# Shaping a nanobody against a C_GCAxxG_C_C family protein

A phenylalanine sits on one helix of this target, offering its aromatic ring to a binder among small, polar and charged neighbors. The target is a C_GCAxxG_C_C family protein from Eubacteriales, possibly just one domain of it, and the binder was a nanobody. Every structure here was computed, and every outcome came from scoring those modelled interfaces rather than from measurement.

Target sequence: MTKEEILDLVGSTAREAQIRDDVCSRSLLIGLNEYFGFIPDEMIRASFSLCGGAGASSGSCGCYTCGLLAIGLRYNAPLEDELDDPDLQSIGQQKFMEYRDRFIKEMGSTLCPELQKQVFGRSYIFTDPEDAAVYFTIKDHNVKCAQIVEKAARLTAEMLLEDEE

Starting nanobody: QVQLVETGGGSVQAGDSLTLSCAASERISDFALLGWYRQVPGKEREPVAALVVEDDITNYADSVEGRFTISRDNAKNTMYLRMSSLKPEDTAVYYCAASRTRLAPGRFLYWGQGTQVTVSS

This is the structural model for those sequences.
């Protein structure tokens, strides 16, 4: 497959999962795994808890946190290797800071409320029952977020592909 | 397994009122969110009203605000949609829905079968 075909596959798979489930964190990992296949099923299951800005706390975007998990699986040393060679931490640190900077450049922020302002015109605090009631009456809120999920999946896949020869 | 059953649909004239009921097979108070949706043939299902159970806080789609009221009766395990000042554009199949969390994965997990509301001009 060409690079662009891979980005389209990963992006569209993540978008479709977001429309189906409205779980941005897990949807990103599902999309990436359609091509890369290295993300464990247990991590996909656990990533559900990162939706709503990490456990519905309106914190970090679930696409961002789960993108970091995928990058970490690819570039971070196993713990046993790091214990033998602590310098291996520097490689992982470089990669997650690079991913952070790319994500901010592409999306404008890593924070769920700020991304919501871009999509909905305001932020929603999920622990606030008034905001929750409003959020669940937004027509197609799962679909409106799907473009963000698709962009994040393509961005993450692009970085994962750069070390391919 | 959770069952939701709508009743009270029918044909009415523009300006009339109609109340839909949704009976739940378990305690309505065990859910975190209750809602009503509607679907016009050829269009996607759209939200109409939501109720946050713990706080009784409600919200409505702009097209129905001021005309529709969502409510519940814990003793009867029933939620309601009271519709007043009905318009022909309110014609749709109406669905009740419930979720155990205020942050459902973009969707209510439990749905009724739907009831038809037809508003003639």
């Amino acid at each position: 497959m060409t690079k662009e075909e891979i980005l389209d596959l990963v992006g569209s798979t993540a978008r479709e999962a977001q429309i189906r489930d409205d779980v941005c964190s897990r949807s990103l990992l599902i999309g990436l795994n359609e091509y890369f296949g290295f993300i464990p099923d247990e991590m996909i299951r656990a990533s559900f808890s990162l939706c709503g800005g990490a456990g519905a706390s309106s914190g970090s975007c679930g696409c961002y946190t789960c993108g970091l998990l995928a990058i970490g699986l690819r570039y971070n040393a196993p713990l046993e290797d790091e214990l033998d060679d602590p310098d291996l931490q520097s490689i992982g640190q470089q990669k997650f800071m690079e991913y952070r900077d790319r994500f901010i450049k592409e999306m404008g922020s890593t924070l769920c409320p700020e991304l919501q302002k871009q999509v909905f015109g305001r932020s929603y605090i999920f622990t606030d029952p008034e905001d929750a009631a409003v959020y669940f009456t937004i027509k197609d809120h799962n679909v409106k977020c799907a473009q963000i999920v698709e962009k994040a999946a393509r961005l993450t896949a692009e970085m994962l592909l750069e070390d391919e020869e | 397994q959770v069952q939701l059953v709508e009743t009270g649909g029918g044909s009415v004239q523009a300006g009339d009122s109609l109340t839909l009921s949704c009976a739940a097979s378990e305690r309505i108070s065990d859910f975190a969110l209750l809602g009503w949706y509607r679907q016009v043939p050829g269009k996607e299902r759209e939200p109409v009203a939501a109720l946050v159970v713990e706080d009784d806080i409600t919200n409505y789609a702009d097209s129905v605000e001021g005309r529709f009221t969502i409510s519940r009766d814990n003793a009867k395990n029933t939620m309601y949609l009271r519709m007043s000042s009905l318009k022909p554009e309110d014609t749709a199949v109406y669905y009740c829905a419930a979720s155990r969390t205020r942050l459902a994965p973009g969707r209510f997990l439990y749905w009724g079968q739907g009831t038809q509301v037809t508003v003639s001009s």

Numbering runs sequentially along each chain, without an antibody scheme. Each design mutated the incumbent, the best nanobody so far, and was compared with it.

At the start, the binder's Leu33 in CDR1 rested on that phenylalanine, Phe136. CDR2 lay along the target's Pro129 to Thr137, the framework reached its Lys139, and CDR3 met its Arg20 and Asp21.

## Lysine in place of Gly106

Lysine in place of Gly106, in CDR3, was predicted to be harmless. The glycine had grazed the target's Asp22 and His141, whereas lysine only brushed Asp140. The binder's Tyr37, Ala50 and Leu109 gained contact with the target's Phe136, without net benefit, and glycine stayed.

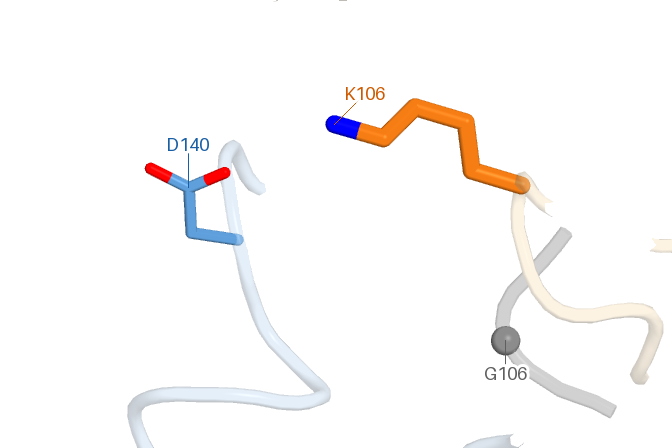
Lysine in place of Gly106 near Asp140, with the old residue gray, the new one orange and the target blue. Each close-up shows one of several predicted models, with close polar atoms joined by dashes; the text follows the consensus of the predictions, so the two can differ.

## Valine in place of Ile57, leucine in place of Arg102

Valine at 57 in CDR2, together with leucine at 102 in CDR3, was a predicted loss. Ile57 had leaned on the target's Pro129 and Glu130, while Arg102 skimmed the surface from Phe126 to Phe136. The variant could not be placed reliably, and neither mutation could be blamed alone.

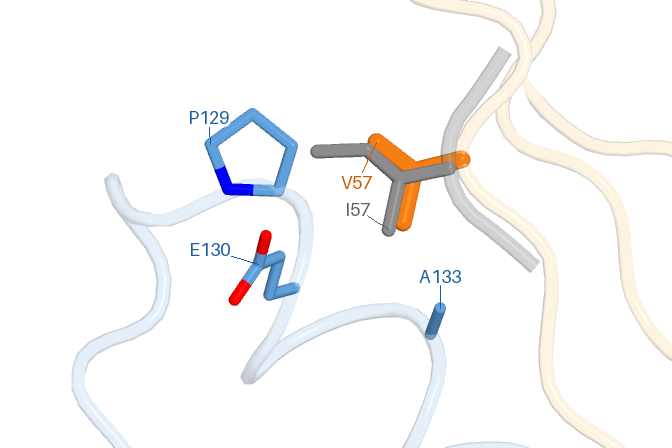
Valine in place of Ile57, with the target's Pro129, Glu130 and Ala133.

## Tryptophan in place of Ile57

The calculation strongly disfavored tryptophan at 57. Isoleucine's fit against the target's Pro129 and Glu130 gave way to an uncertain pose. The large, rigid ring may not have suited a spot filled by a compact aliphatic side chain.

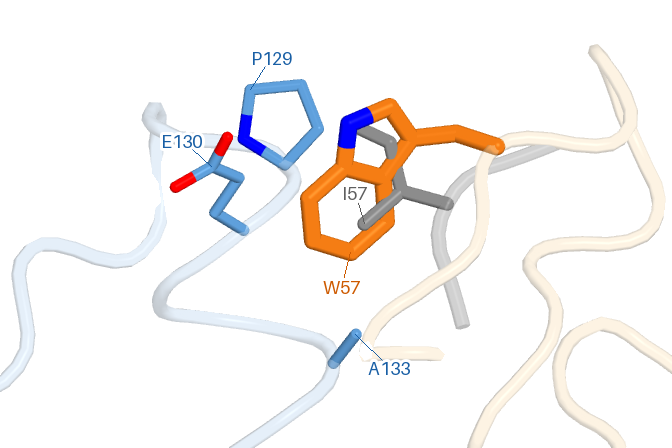
Tryptophan in place of Ile57, with the target's Pro129, Glu130 and Ala133.

## Serine in place of Arg102

Serine in place of Arg102 was predicted to be helpful, and this design became the incumbent. Arginine had lightly touched the target's Phe126, Thr127, Pro129, Ala132 and Phe136; serine grazed just Ala132 and Phe136. The binder's Leu103 now settled on the target's Pro129, while Val52 left it and Asn59 stopped packing against Thr137. Removing a long, charged side chain from a mostly nonpolar patch perhaps let CDR3 sit better.

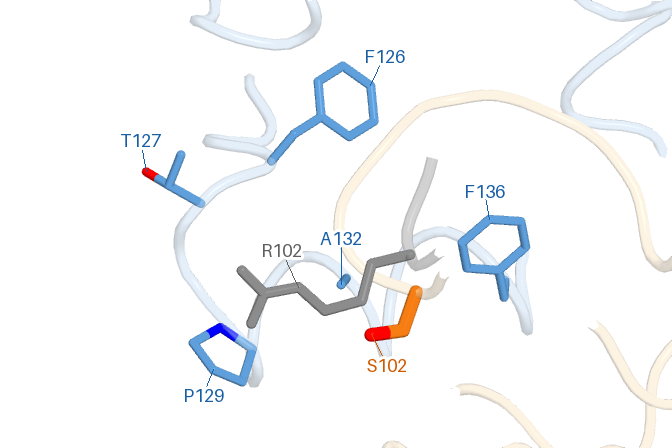
Serine in place of Arg102, with the target's Phe126, Pro129, Ala132 and Phe136.

## Methionine in place of Gly106

Methionine at 106 brought a large predicted loss. In the new incumbent, Gly106 made backbone hydrogen bonds to the target's Asp22 and His141; with methionine, no dependable pose emerged. Lysine had been tolerated when this contact was loose, so the closer approach may have left less room for a side chain.

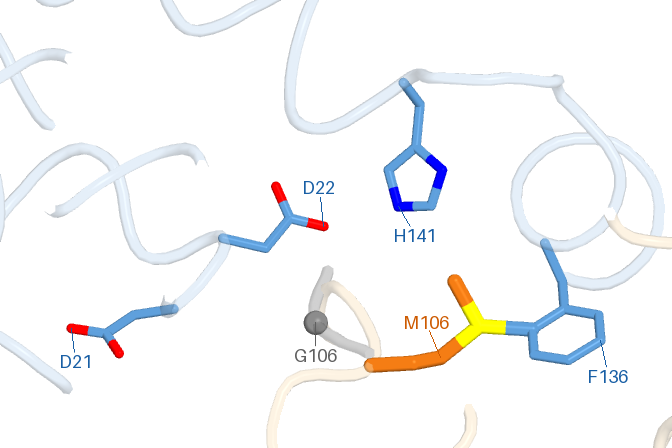
Methionine in place of Gly106, with the target's Asp21, Asp22, Phe136 and His141.

## Phenylalanine in place of Leu103

Phenylalanine in place of Leu103, in CDR3, was disfavored by the calculation. Leucine had rested on the target's Pro129, but the ring lay against Gly52, Ala56 and Phe126. The binder's Pro105 lost its hold on that same Gly52 and Phe126, suggesting that the ring displaced a useful neighbor. The binder's Glu46 also stopped packing on the target's Lys139.

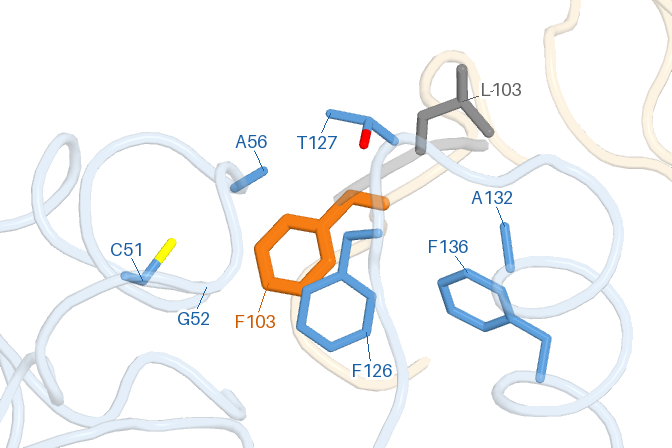
Phenylalanine in place of Leu103, with the target's Gly52, Ala56 and Phe126.

## Threonine in place of Asp55

Threonine at 55, in CDR2, was predicted to be very harmful. Aspartate had sat against the target's Pro129, and the variant's placement was uncertain. That modest contact does not explain so large an effect.

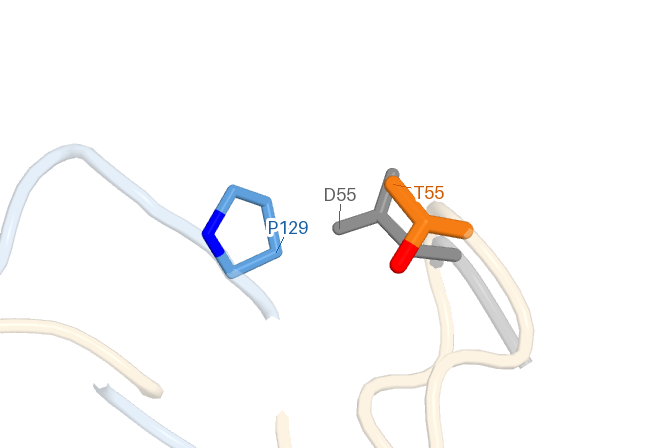
Threonine in place of Asp55, with the target's Pro129.

## Aspartate in place of Gly106

Aspartate at 106 was strongly disfavored by the calculation. Glycine's backbone bonds to the target's Asp22 and His141 gave way to an unreliable pose. Besides adding bulk, a carboxylate here might have been repelled by the target's Asp21 and Asp22.

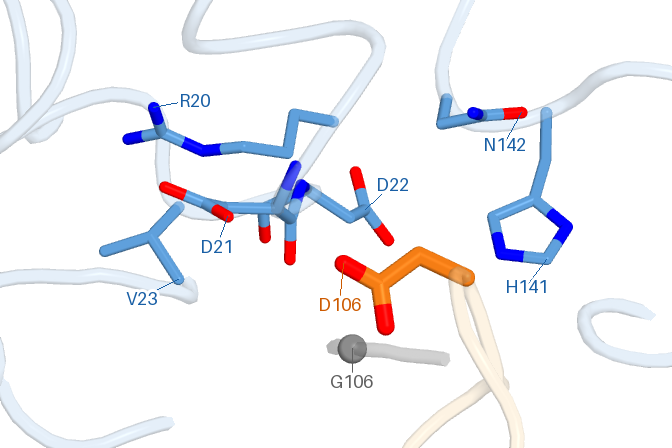
Aspartate in place of Gly106, overlaid on the earlier pose, with the target's Asp21, Asp22 and His141.

## Leucine in place of Gly106

With leucine at 106, the predicted loss was again large. The model found no convincing arrangement to replace glycine's bonds with the target's Asp22 and His141. Since neutral and acidic replacements fared alike in this incumbent, crowding or backbone shape seemed a likelier cause than charge.

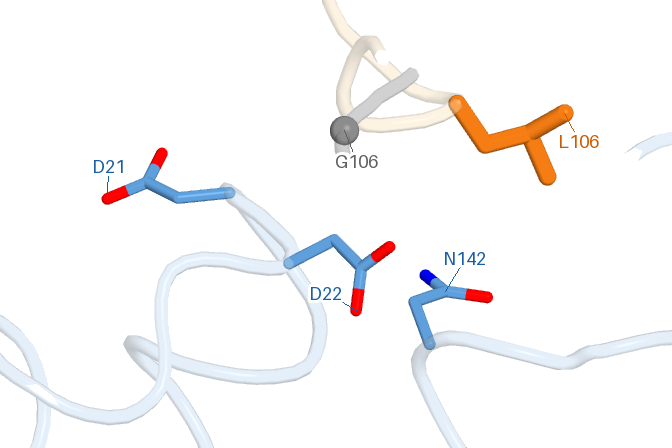
Leucine in place of Gly106, overlaid on the earlier pose, with the target's Asp21, Asp22 and Asn142.

## Threonine in place of Leu33

Threonine in place of Leu33, in CDR1, was predicted to be highly harmful. Leucine had pressed against the target's Phe136, and the variant lacked a trustworthy pose. A shorter, more polar side chain probably covered the aromatic ring poorly.

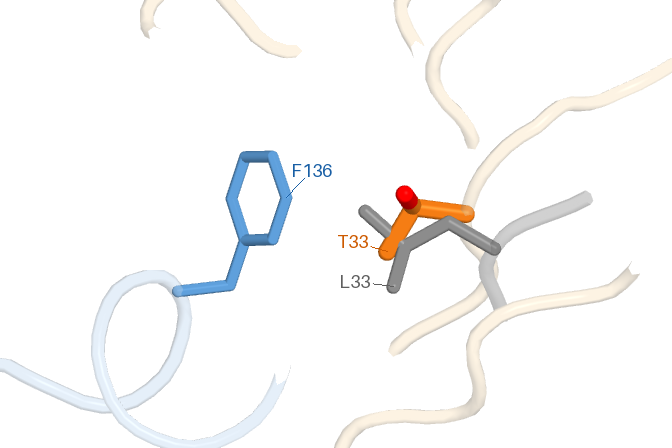
Threonine in place of Leu33, with the target's Phe136.

## Tyrosine in place of Asn59

The calculation heavily disfavored tyrosine at 59, in CDR2. Asparagine had nestled against the target's Ala133 and Val134 and hydrogen-bonded to Thr137; the variant's position was unresolved. Tyrosine can form hydrogen bonds too, but its hydroxyl lies much farther out, on a ring that may not have fitted against the helix.

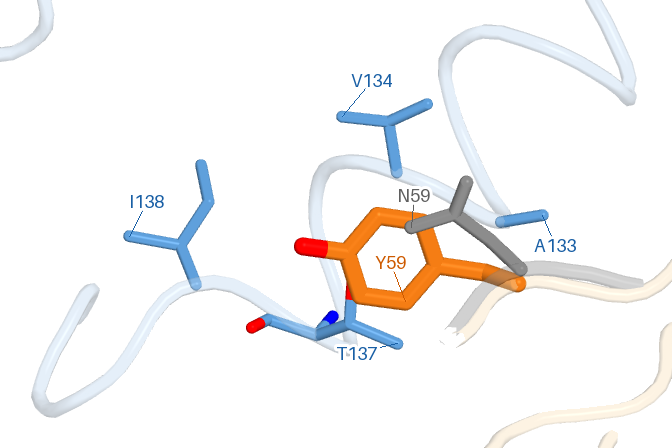
Tyrosine in place of Asn59, overlaid on the earlier pose, with the target's Ala133, Val134 and Thr137.

## Glutamine in place of Leu103

Glutamine at 103 gave a predicted gain and joined Ser102 in the incumbent. Where leucine had packed on the target's Pro129, glutamine only skimmed Ala56, Phe126 and Thr127, and the binder's Val52 returned to Pro129.

The binder's Glu44 also moved away from the target's like-charged Asp140, though Glu46 lost its packing on Lys139 and Arg107 its hydrogen bond to the Arg20 backbone. A flexible, polar residue at 103 may have helped by leaving room for its neighbors.

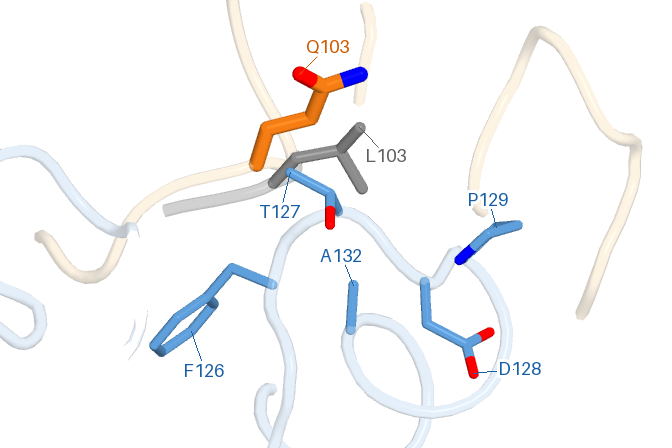
Glutamine in place of Leu103, with the target's Phe126, Thr127 and Pro129.

## Glycine in place of Ala32, valine in place of Arg107

Glycine at 32 in CDR1 and valine at 107 in CDR3 together produced a large predicted gain, and both were carried forward. Position 32 had no consistent target contact before or after. Arg107 had been only glancing off the target's Arg20 and Asp21, whereas valine sat against Asp21 and Asn142.

The binder's Gly106 regained a backbone hydrogen bond to the target's His141. Its Glu46 traded a salt bridge with the target's Lys139 for packing, and Glu44 again neared Asp140. A compact residue at 107 plausibly seated the loop better, but Gly32 could have acted indirectly, so the credit belongs to the pair.

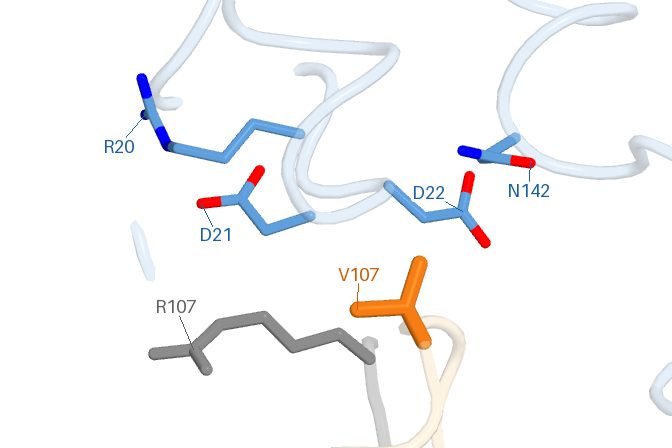
Valine in place of Arg107, with the target's Arg20, Asp21 and Asn142.

## Isoleucine in place of Val107

Isoleucine at 107 was predicted to be harmless. Like valine, it rested on the target's Asp21 and Asn142, so the extra carbon apparently added little. The incumbent kept valine.

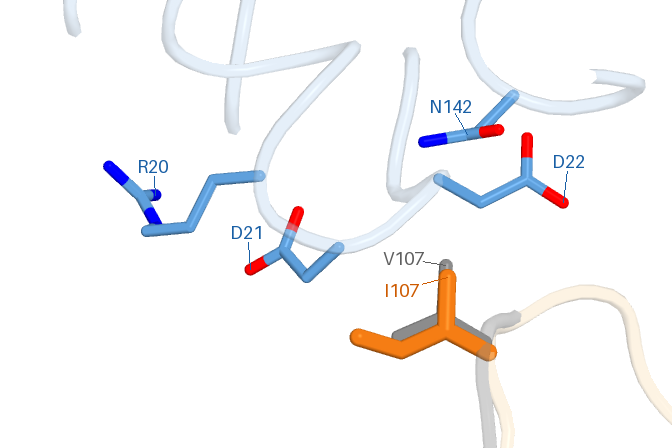
Isoleucine in place of Val107, with the target's Asp21 and Asn142.

## Asparagine in place of Ser102, glutamate in place of Gly106

Asparagine at 102 combined with glutamate at 106 was strongly disfavored by the calculation. Asparagine grazed the target's Phe126, Ala132 and Phe136, as serine had. Glutamate kept the backbone bond to His141, lost the one to Asp22 and lay against Phe136, which the binder's Phe108 no longer packed on. These shifts cast suspicion on glutamate, although neither mutation was tried alone.

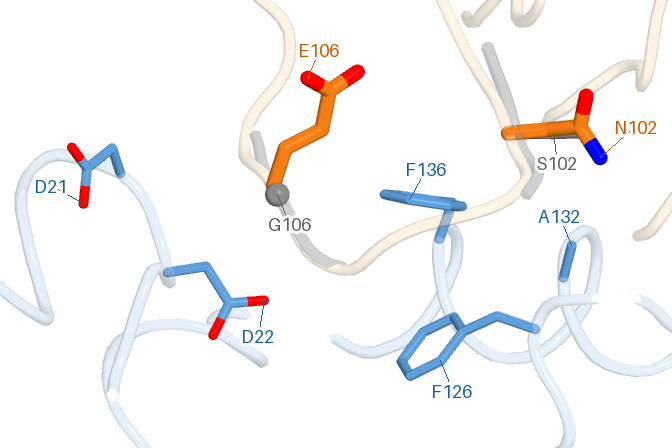
Glutamate in place of Gly106 and asparagine in place of Ser102, with the target's Asp22, Phe126, Ala132 and Phe136.

## Alanine in place of Pro105

Alanine in place of Pro105, in CDR3, was predicted to be harmful. Proline had fitted against the target's Cys51, Gly52 and Phe126; alanine retained only Phe126. A new contact between the binder's Pro47 and the target's Ile138 did not compensate. Proline's ring probably supplied both nonpolar surface and loop stiffness.

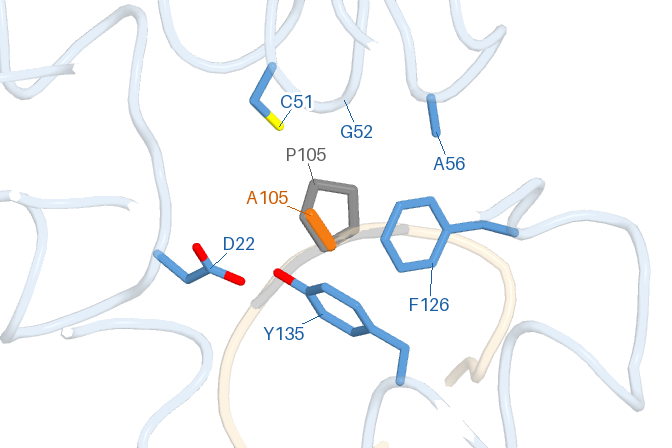
Alanine in place of Pro105, with the target's Cys51, Gly52 and Phe126.

## Methionine in place of Phe108

The calculation neither favored nor disfavored methionine at 108, in CDR3. Phenylalanine had leaned on the target's Phe136, while methionine made no lasting contact, so that aromatic pairing appeared dispensable. The incumbent stood.

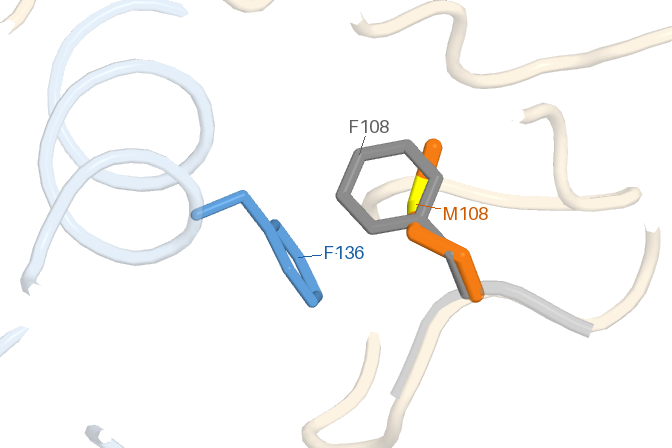
Methionine in place of Phe108, with the target's Phe136.

## What this target wants from a binder

The best design carried Gly32, Ser102, Gln103 and Val107. The calculation favored it by a wide margin over the start and modelled its interface confidently.

Final nanobody: QVQLVETGGGSVQAGDSLTLSCAASERISDFGLLGWYRQVPGKEREPVAALVVEDDITNYADSVEGRFTISRDNAKNTMYLRMSSLKPEDTAVYYCAASRTSQAPGVFLYWGQGTQVTVSS

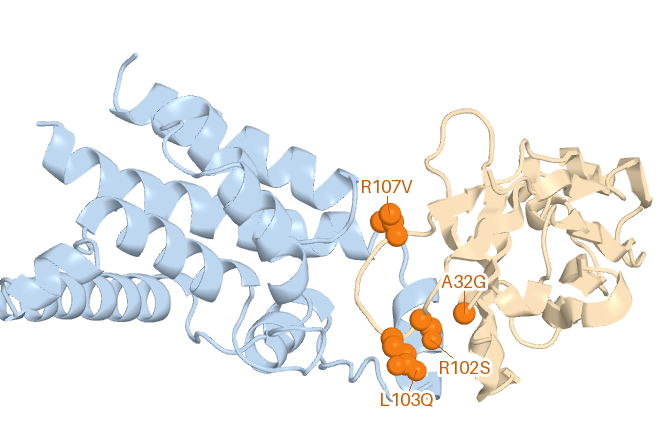
The whole final complex, with the target pale blue, the binder pale orange and the mutated side chains as orange spheres.

Along the target's helix, the predictions favor keeping the binder's hydrophobic Leu33 on Phe136, aliphatic Ile57 on Pro129 and Glu130, Asp55 beside Pro129, and the small amide of Asn59 bonded to Thr137.

In CDR3, they favor proline at 105 against the target's Cys51, Gly52 and Phe126, and glycine at 106 with its backbone bonded to Asp22 and His141. Valine or isoleucine suited 107, against the target's Asp21 and Asn142, at least alongside Gly32. Positions 102 and 103 did best with serine and glutamine, polar residues that touched lightly, while 108 tolerated methionine.

The predictions argue against aromatic bulk at 57, 59 or 103, threonine at 33 or 55, alanine at 105, and a side chain at 106 once that backbone lies close against the target.